# A nanobody against the helical face of ribosomal protein uL18

The surface covered by this nanobody lay on two helices of bacterial uL18, a protein of the large ribosomal subunit, and on an adjoining loop. It was largely polar, with glutamate, lysine and arginine side chains among a few aliphatic ones.

Target sequence: MSTRLIKKNRSKKKLDYDQHVVVVYRSNKNIVAQLIEPKTKKTLATANSYQEKGTKIERSTKVGLKMADIIKKKKITKVLFDRNGYLYHGRVKALAESIRENNVNI

Starting nanobody: QVQLVESGGGLVRPGGSLRLSCAASGSDVSKLSMGWYRQAPGKQRELVARIYLSGFPLYADSVKGRFTISRDNAKNAVYLQMNSLKPEDTAVYYCNARSFSGGPREYWGQGTQVTVSS

Computed backbone of the complex, before any changes:
Amino acid sequence: MSTRLIKKNRSKKKLDYDQHVVVVYRSNKNIVAQLIEPKTKKTLATANSYQEKGTKIERSTKVGLKMADIIKKKKITKVLFDRNGYLYHGRVKALAESIRENNVNI
Amino acid sequence: QVQLVESGGGLVRPGGSLRLSCAASGSDVSKLSMGWYRQAPGKQRELVARIYLSGFPLYADSVKGRFTISRDNAKNAVYLQMNSLKPEDTAVYYCNARSFSGGPREYWGQGTQVTVSS
């Protein structure tokens, strides 16, 4: 599992173009989204699930809501989603979809 | 392309219940982010409830604990169960859908009147 995940993480280099990127980090209990500036590659903002209540899917949706609000306040209209080598389903999908559902082009 | 038709509005006494329905055509409700908005006379349209693609429901504070949004894929519809209705719930209720297939799109129904009065 970890070897395949490491290979998938390396493919994300193609997502570092001229656009802002939302990258996801997932642990057993939590999920984190980070907004990455295209040129500097620095983290502009972080949204996490640490104090969110509900199921893991509900908490992931809430992280996406928080991230979408941050993106809109920064007047960023489009971002790329970096699943960070995780499969696009479950918590990762819920996070990304909630960003889209809150009027962010992802 | 997506069409939304609300039903279930009417006159009800305070403390009563109503169930609003929003029938969708042109797309499966399982692929739509759907919500209910309301607009009282002289006021701005406000969000009442939204059901995300994940199934997570979001509610306005004023209705939390009294209203329940749900999705029925078999009937291609979304519902708003409204319990413990108050006079301040009087408004035209609108169904909203957001589709992301082929780019972002937003759709509104015609609205259904809910009146809570003695």

Numbering is sequential along each chain, with no antibody scheme applied. The target's first helix ran through I57, E58, T61, K62 and L65, and its second through A94, E97, S98, R100, E101 and N102, with N103 in the loop beyond. All structures and outcomes here are computed, and none was checked by experiment. Each round modified the reference, the best design up to that point, and was compared with it.

## The end of the second helix

Round 1 made R98K in the binder's CDR3, where the arginine had hydrogen-bonded to the backbone of target E101. Predicted affinity was higher, and this became the reference. The lysine kept that bond and added one to target N103, perhaps because its compact charged tip fitted between the two acceptors.

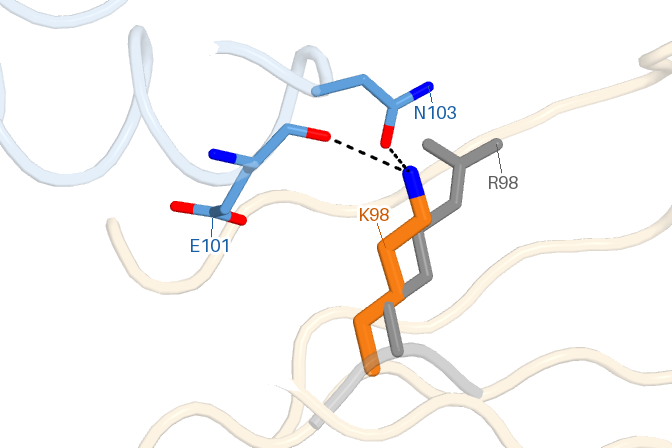
R98K beside target E101 and N103, with the old side chain gray, the new one orange and target residues blue. Each close-up shows one of several predicted models, with close polar atoms joined by dashes; only those that persist from model to model count as bonds in the text.

## CDR2 across both helices

Round 2 tried Y52L/S54L. Binder Y52 had lain against target T61, S98, E101 and N102, hydrogen-bonding to the last, while binder S54 touched and bonded to T61. The pair was far inferior by the score. No reliable complex emerged, possibly because neither leucine could replace the lost hydroxyl bonds.

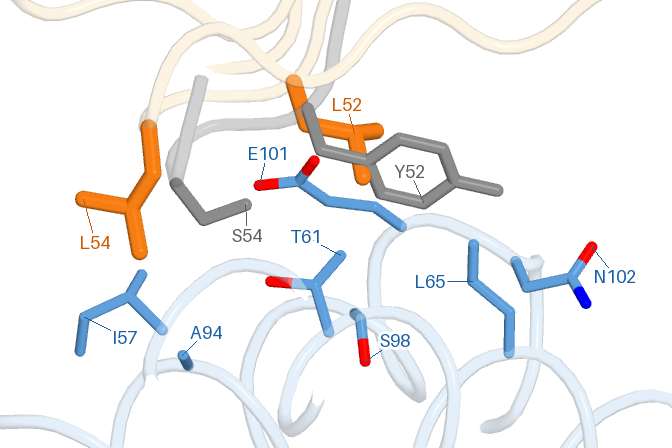
Y52L/S54L among target I57, T61, L65, A94, S98, E101 and N102.

Round 3, Y52N/L53Y, changed the same tyrosine along with its neighbor, which had rested on target E97 and E101 and bonded to E101 through its backbone. Predicted affinity was much lower, and the binder could not be placed with confidence. Either a shorter residue at 52 or a bulkier one at 53 could have been responsible.

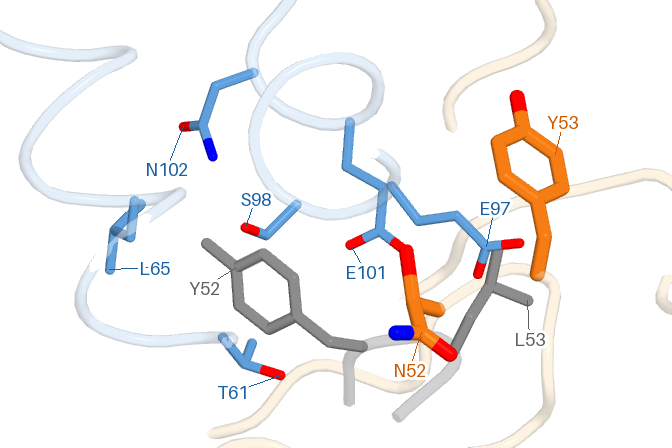
Y52N/L53Y with target T61, L65, E97, S98, E101 and N102.

## The flanks of the site and target T61

Round 4 combined F56Y/F100L. Binder F56 in CDR2 had covered target E58, T61 and K62, and binder F100 in CDR3 had leaned on target R100 and E101. The combination was superior by the score and was carried forward. Y56 kept the same partners, while L100 lay along target E97 and R100. A hydroxyl may suit the charged surroundings of 56, and leucine may fit the aliphatic stems of the target's side chains, but neither substitution was tested alone.

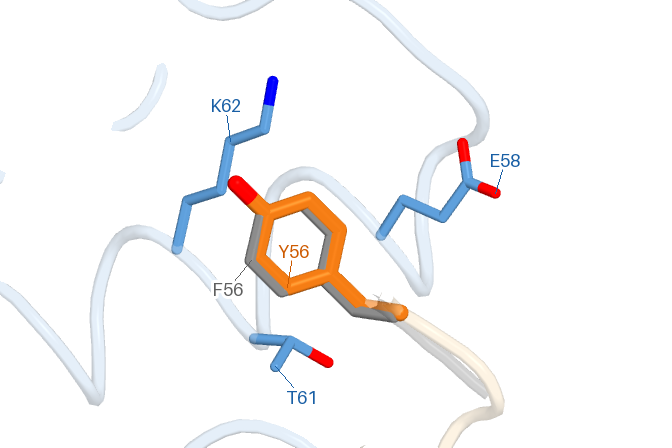
F56Y against target E58, T61 and K62.

Round 5 was S54A, removing the binder hydroxyl that bonded to target T61. It was predicted to be very harmful. The model found no dependable binding mode, suggesting that this small polar contact helped to position CDR2.

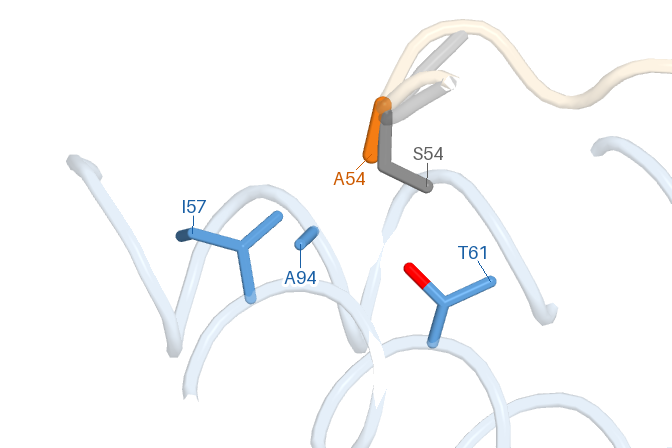
S54A near target I57, T61 and A94.

## Along the second helix

Round 6 introduced L100Y/G103S into CDR3. The leucine had contacted target E97 and R100, and the glycine had no regular partner. Together they were expected to reduce affinity sharply. Y100 touched target R100 and E101 and bonded to the R100 backbone, while S103 stayed unengaged. Binder K98 lost its bond to the E101 backbone, and target L65 exchanged binder L58 for Y52 and Y56, so the whole binder may have shifted.

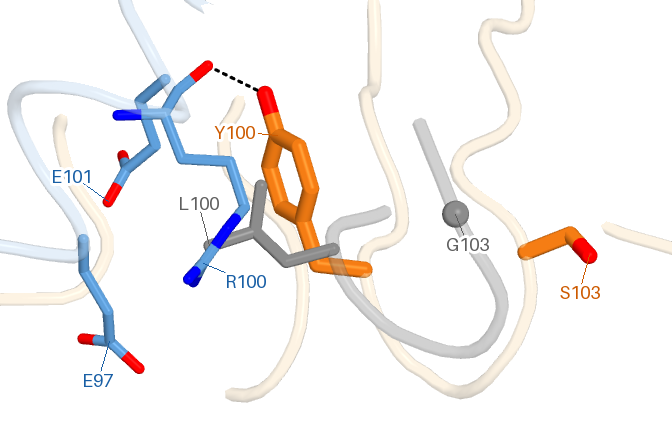
L100Y/G103S with target E97, R100 and E101.

In round 7, L100T replaced the leucine lying over target E97 and R100 with a shorter, polar residue. Predicted affinity fell steeply. The threonine hydrogen-bonded to E97 but lost the packing, and an exposed hydrogen bond was probably poor compensation.

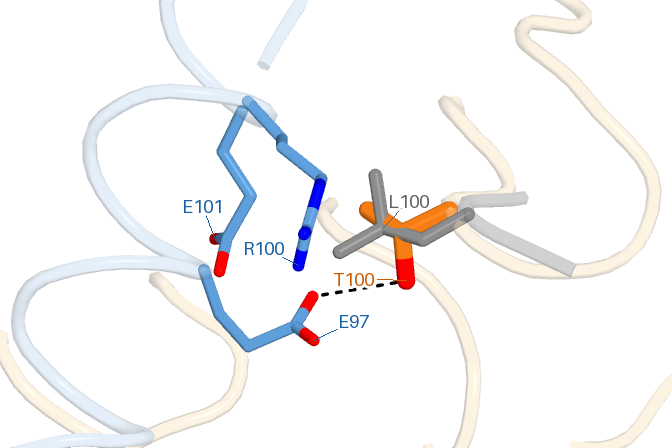
L100T beside target E97, R100 and E101.

Round 8 tested Y52K, at the binder ring spanning target T61, S98, E101 and N102. The variant was far inferior by the score and had no trustworthy docked position. Even with a glutamate nearby, a flexible cation apparently could not stand in for the broad ring and its bond to N102.

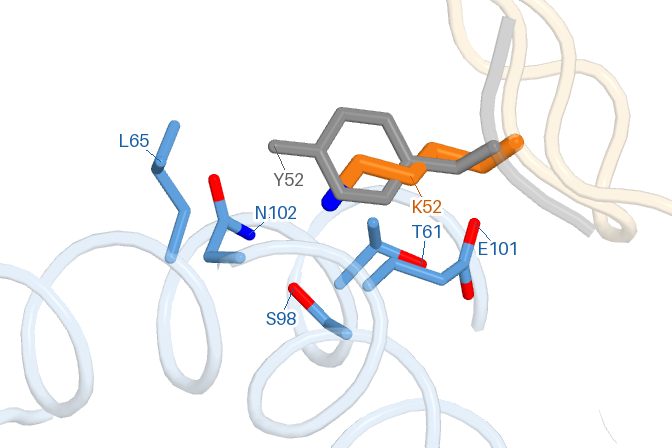
Y52K overlaid on the earlier design's pose, with target T61, L65, S98, E101 and N102.

Round 9 made L100Y alone, again giving up the leucine's contacts with target E97 and R100. This was predicted to be strongly harmful, and no convincing complex formed. The tyrosine was thus enough to cause a loss like that of round 6. Since phenylalanine had been accommodated here earlier, the added hydroxyl may have been the difficulty.

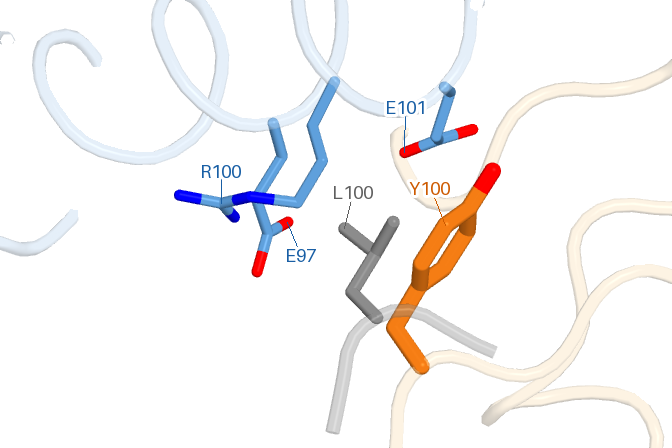
L100Y with target E97, R100 and E101.

Round 10 brought L53N to the CDR2 leucine that sat on target E97 and E101, with a backbone bond to E101. Predicted affinity was far lower, and the binder's placement was uncertain. Asparagine could in principle keep the backbone bond, so the loss more likely reflected missing nonpolar contact with the glutamate stems.

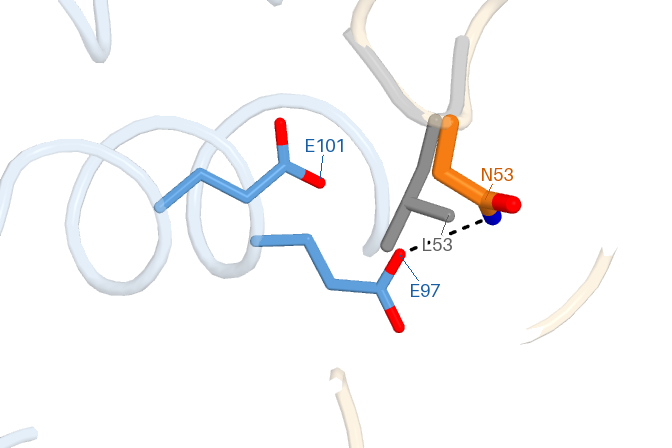
L53N next to target E97 and E101.

## The CDR2 rings

Round 11, Y52F/Y56F, removed the hydroxyls from the binder tyrosine bonded to target N102 and the one covering target E58, T61 and K62. The pair was expected to reduce affinity greatly. F52 still met T61, S98 and E101 but lost N102 entirely, and F56 lost E58. The missing N102 bond was a plausible cause, though the two effects were not separated.

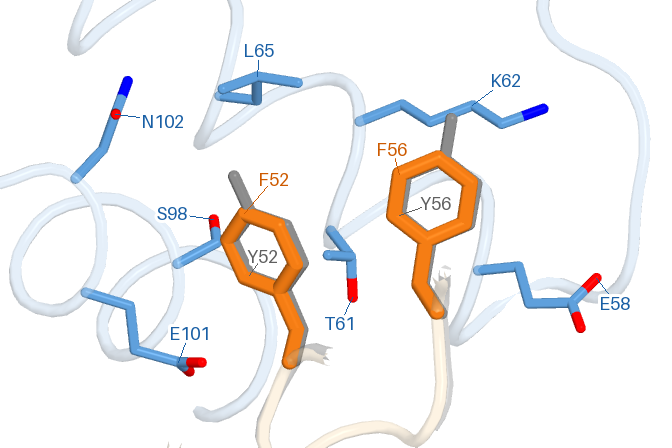
Y52F/Y56F with target E58, T61, K62, L65, S98, E101 and N102.

## CDR3 and the target's loop

In round 12, L100G deleted the binder side chain resting on target E97 and R100. The design was much inferior by the score, with no well-defined complex. Lost packing and a more flexible CDR3 could both have contributed.

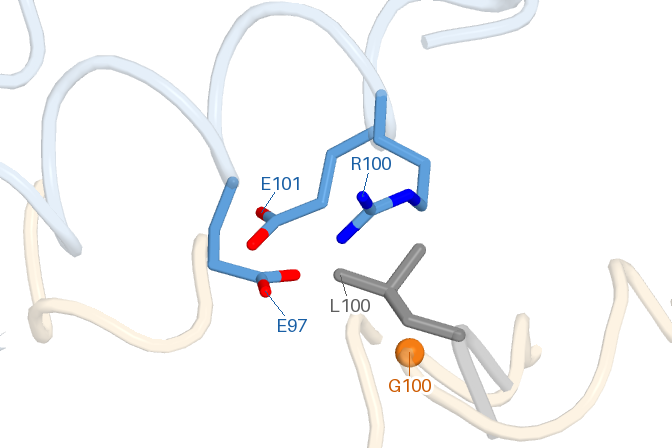
L100G near target E97, R100 and E101.

Round 13 made P104L at a CDR3 proline with no persistent target contact. It was expected to enhance affinity and became the reference. L104 settled against target N103, and binder L100 gained a backbone bond to target R100. Besides adding contact surface, replacing the proline may have let the loop lie closer.

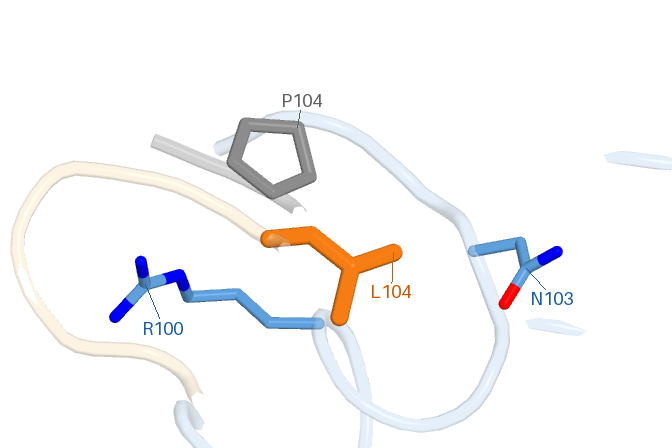
P104L beside target R100 and N103.

## The center of the site and its rim

Round 14 tested Y52L alone, replacing the binder ring that met target T61, S98, E101 and N102. Predicted affinity dropped a long way. Leucine touched only L65 and E101 and made no bond to N102. Like the other replacements here, it presumably could not supply both a flat face and a polar tip.

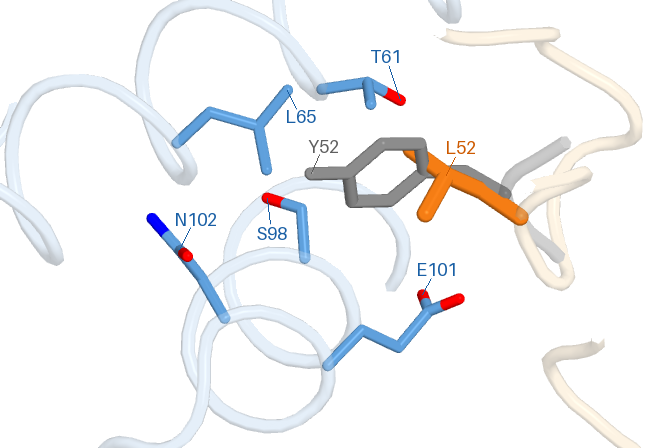
Y52L among target T61, L65, S98, E101 and N102.

Round 15 paired S54A/P57A in CDR2, where the serine had bonded to target T61 and the proline had no lasting contact. The pair was inferior by the score. A54 only grazed target I57, T61 and A94, and A57 made no regular contact, which pointed tentatively to the lost hydrogen bond.

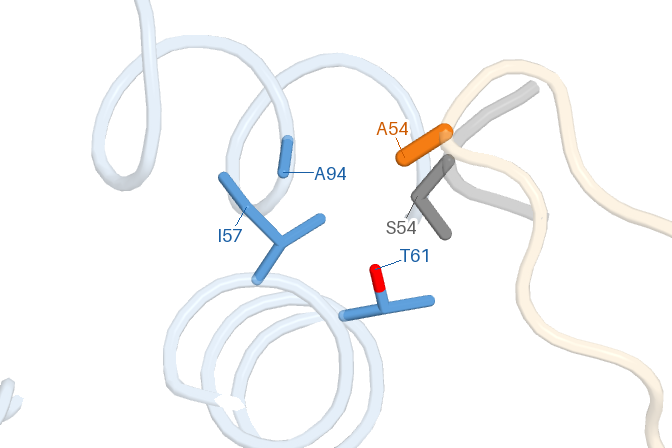
S54A with target I57, T61 and A94.

Round 16 tried L104F at the binder leucine resting on target N103. Predicted affinity was essentially unchanged, and the reference stayed. The ring merely brushed target R100 and N103, so this rim position seemed to tolerate extra bulk without profiting from it.

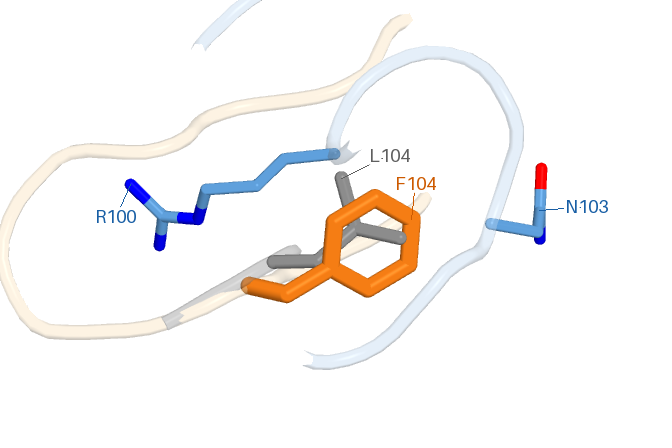
L104F near target R100 and N103.

Round 17 repeated S54A alone, now with L104 in the binder, again removing the bond to target T61. It was predicted to be harmful, though less severely than in round 5. The alanine made only glancing contact with target I57, T61 and A94, so the serine's loss was costly even without P57A. The extra CDR3 contacts may have kept the complex together this time.

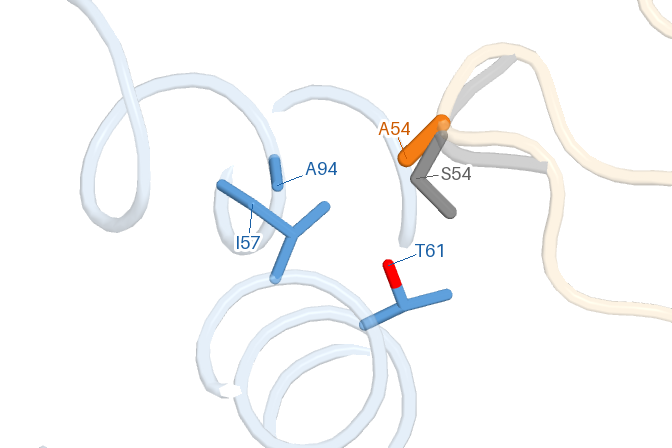
S54A beside target I57, T61 and A94.

Round 18 made S33F in CDR1, where the serine had touched and hydrogen-bonded to target E101. Predicted affinity was very much lower, and no credible arrangement of the complex was found. The ring could not make that bond and probably crowded the glutamate.

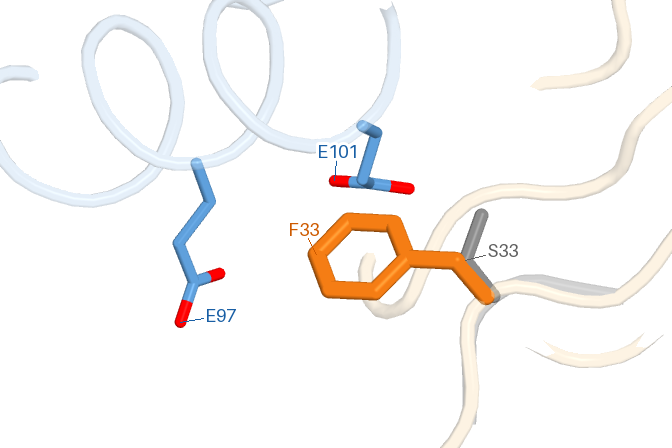
S33F overlaid on the earlier design's pose, with target E97 and E101.

## What this surface asks of a binder

The best design was the one from round 13, carrying F56Y/R98K/F100L/P104L. It was far superior to the start by the score, and its interface was predicted with confidence.

Final nanobody: QVQLVESGGGLVRPGGSLRLSCAASGSDVSKLSMGWYRQAPGKQRELVARIYLSGYPLYADSVKGRFTISRDNAKNAVYLQMNSLKPEDTAVYYCNAKSLSGGLREYWGQGTQVTVSS

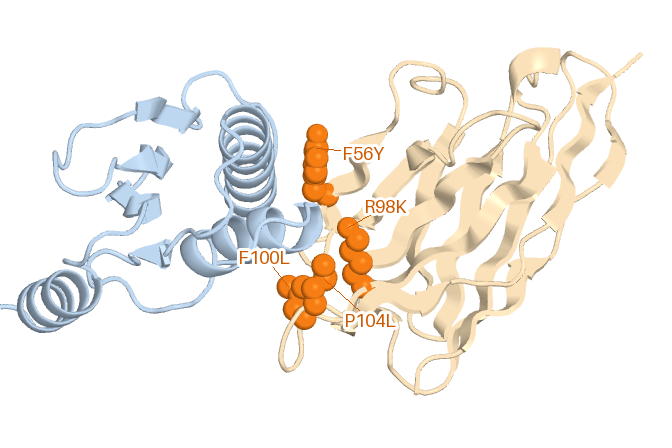
The final complex, with the target pale blue, the binder pale orange and the side chains that differ from the start as orange spheres.

The predictions favored a binder built around target E101, which was contacted by binder S33, Y52, L53, K98 and L100. They favored small hydroxyl side chains at binder 33 and 54, bonding to target E101 and T61, and tyrosine at 52, spanning the helices and bonding to target N102. Leucines at binder 53 and 100 suited the stems of the second helix's charged residues, and lysine at 98 linked the target's E101 backbone to N103. Leucine or phenylalanine served at binder 104. Tyrosine at 56 covered the first helix, although its individual benefit remained unproven.

The predictions disfavored replacing binder Y52, removing the hydroxyl at 54, putting a bulky ring at 33, and exchanging the leucines for the polar residues tried or, at 100, for glycine. Charged as this surface was, the modelled interface relied on nonpolar packing along its side chains as well as on a few well-placed hydrogen bonds.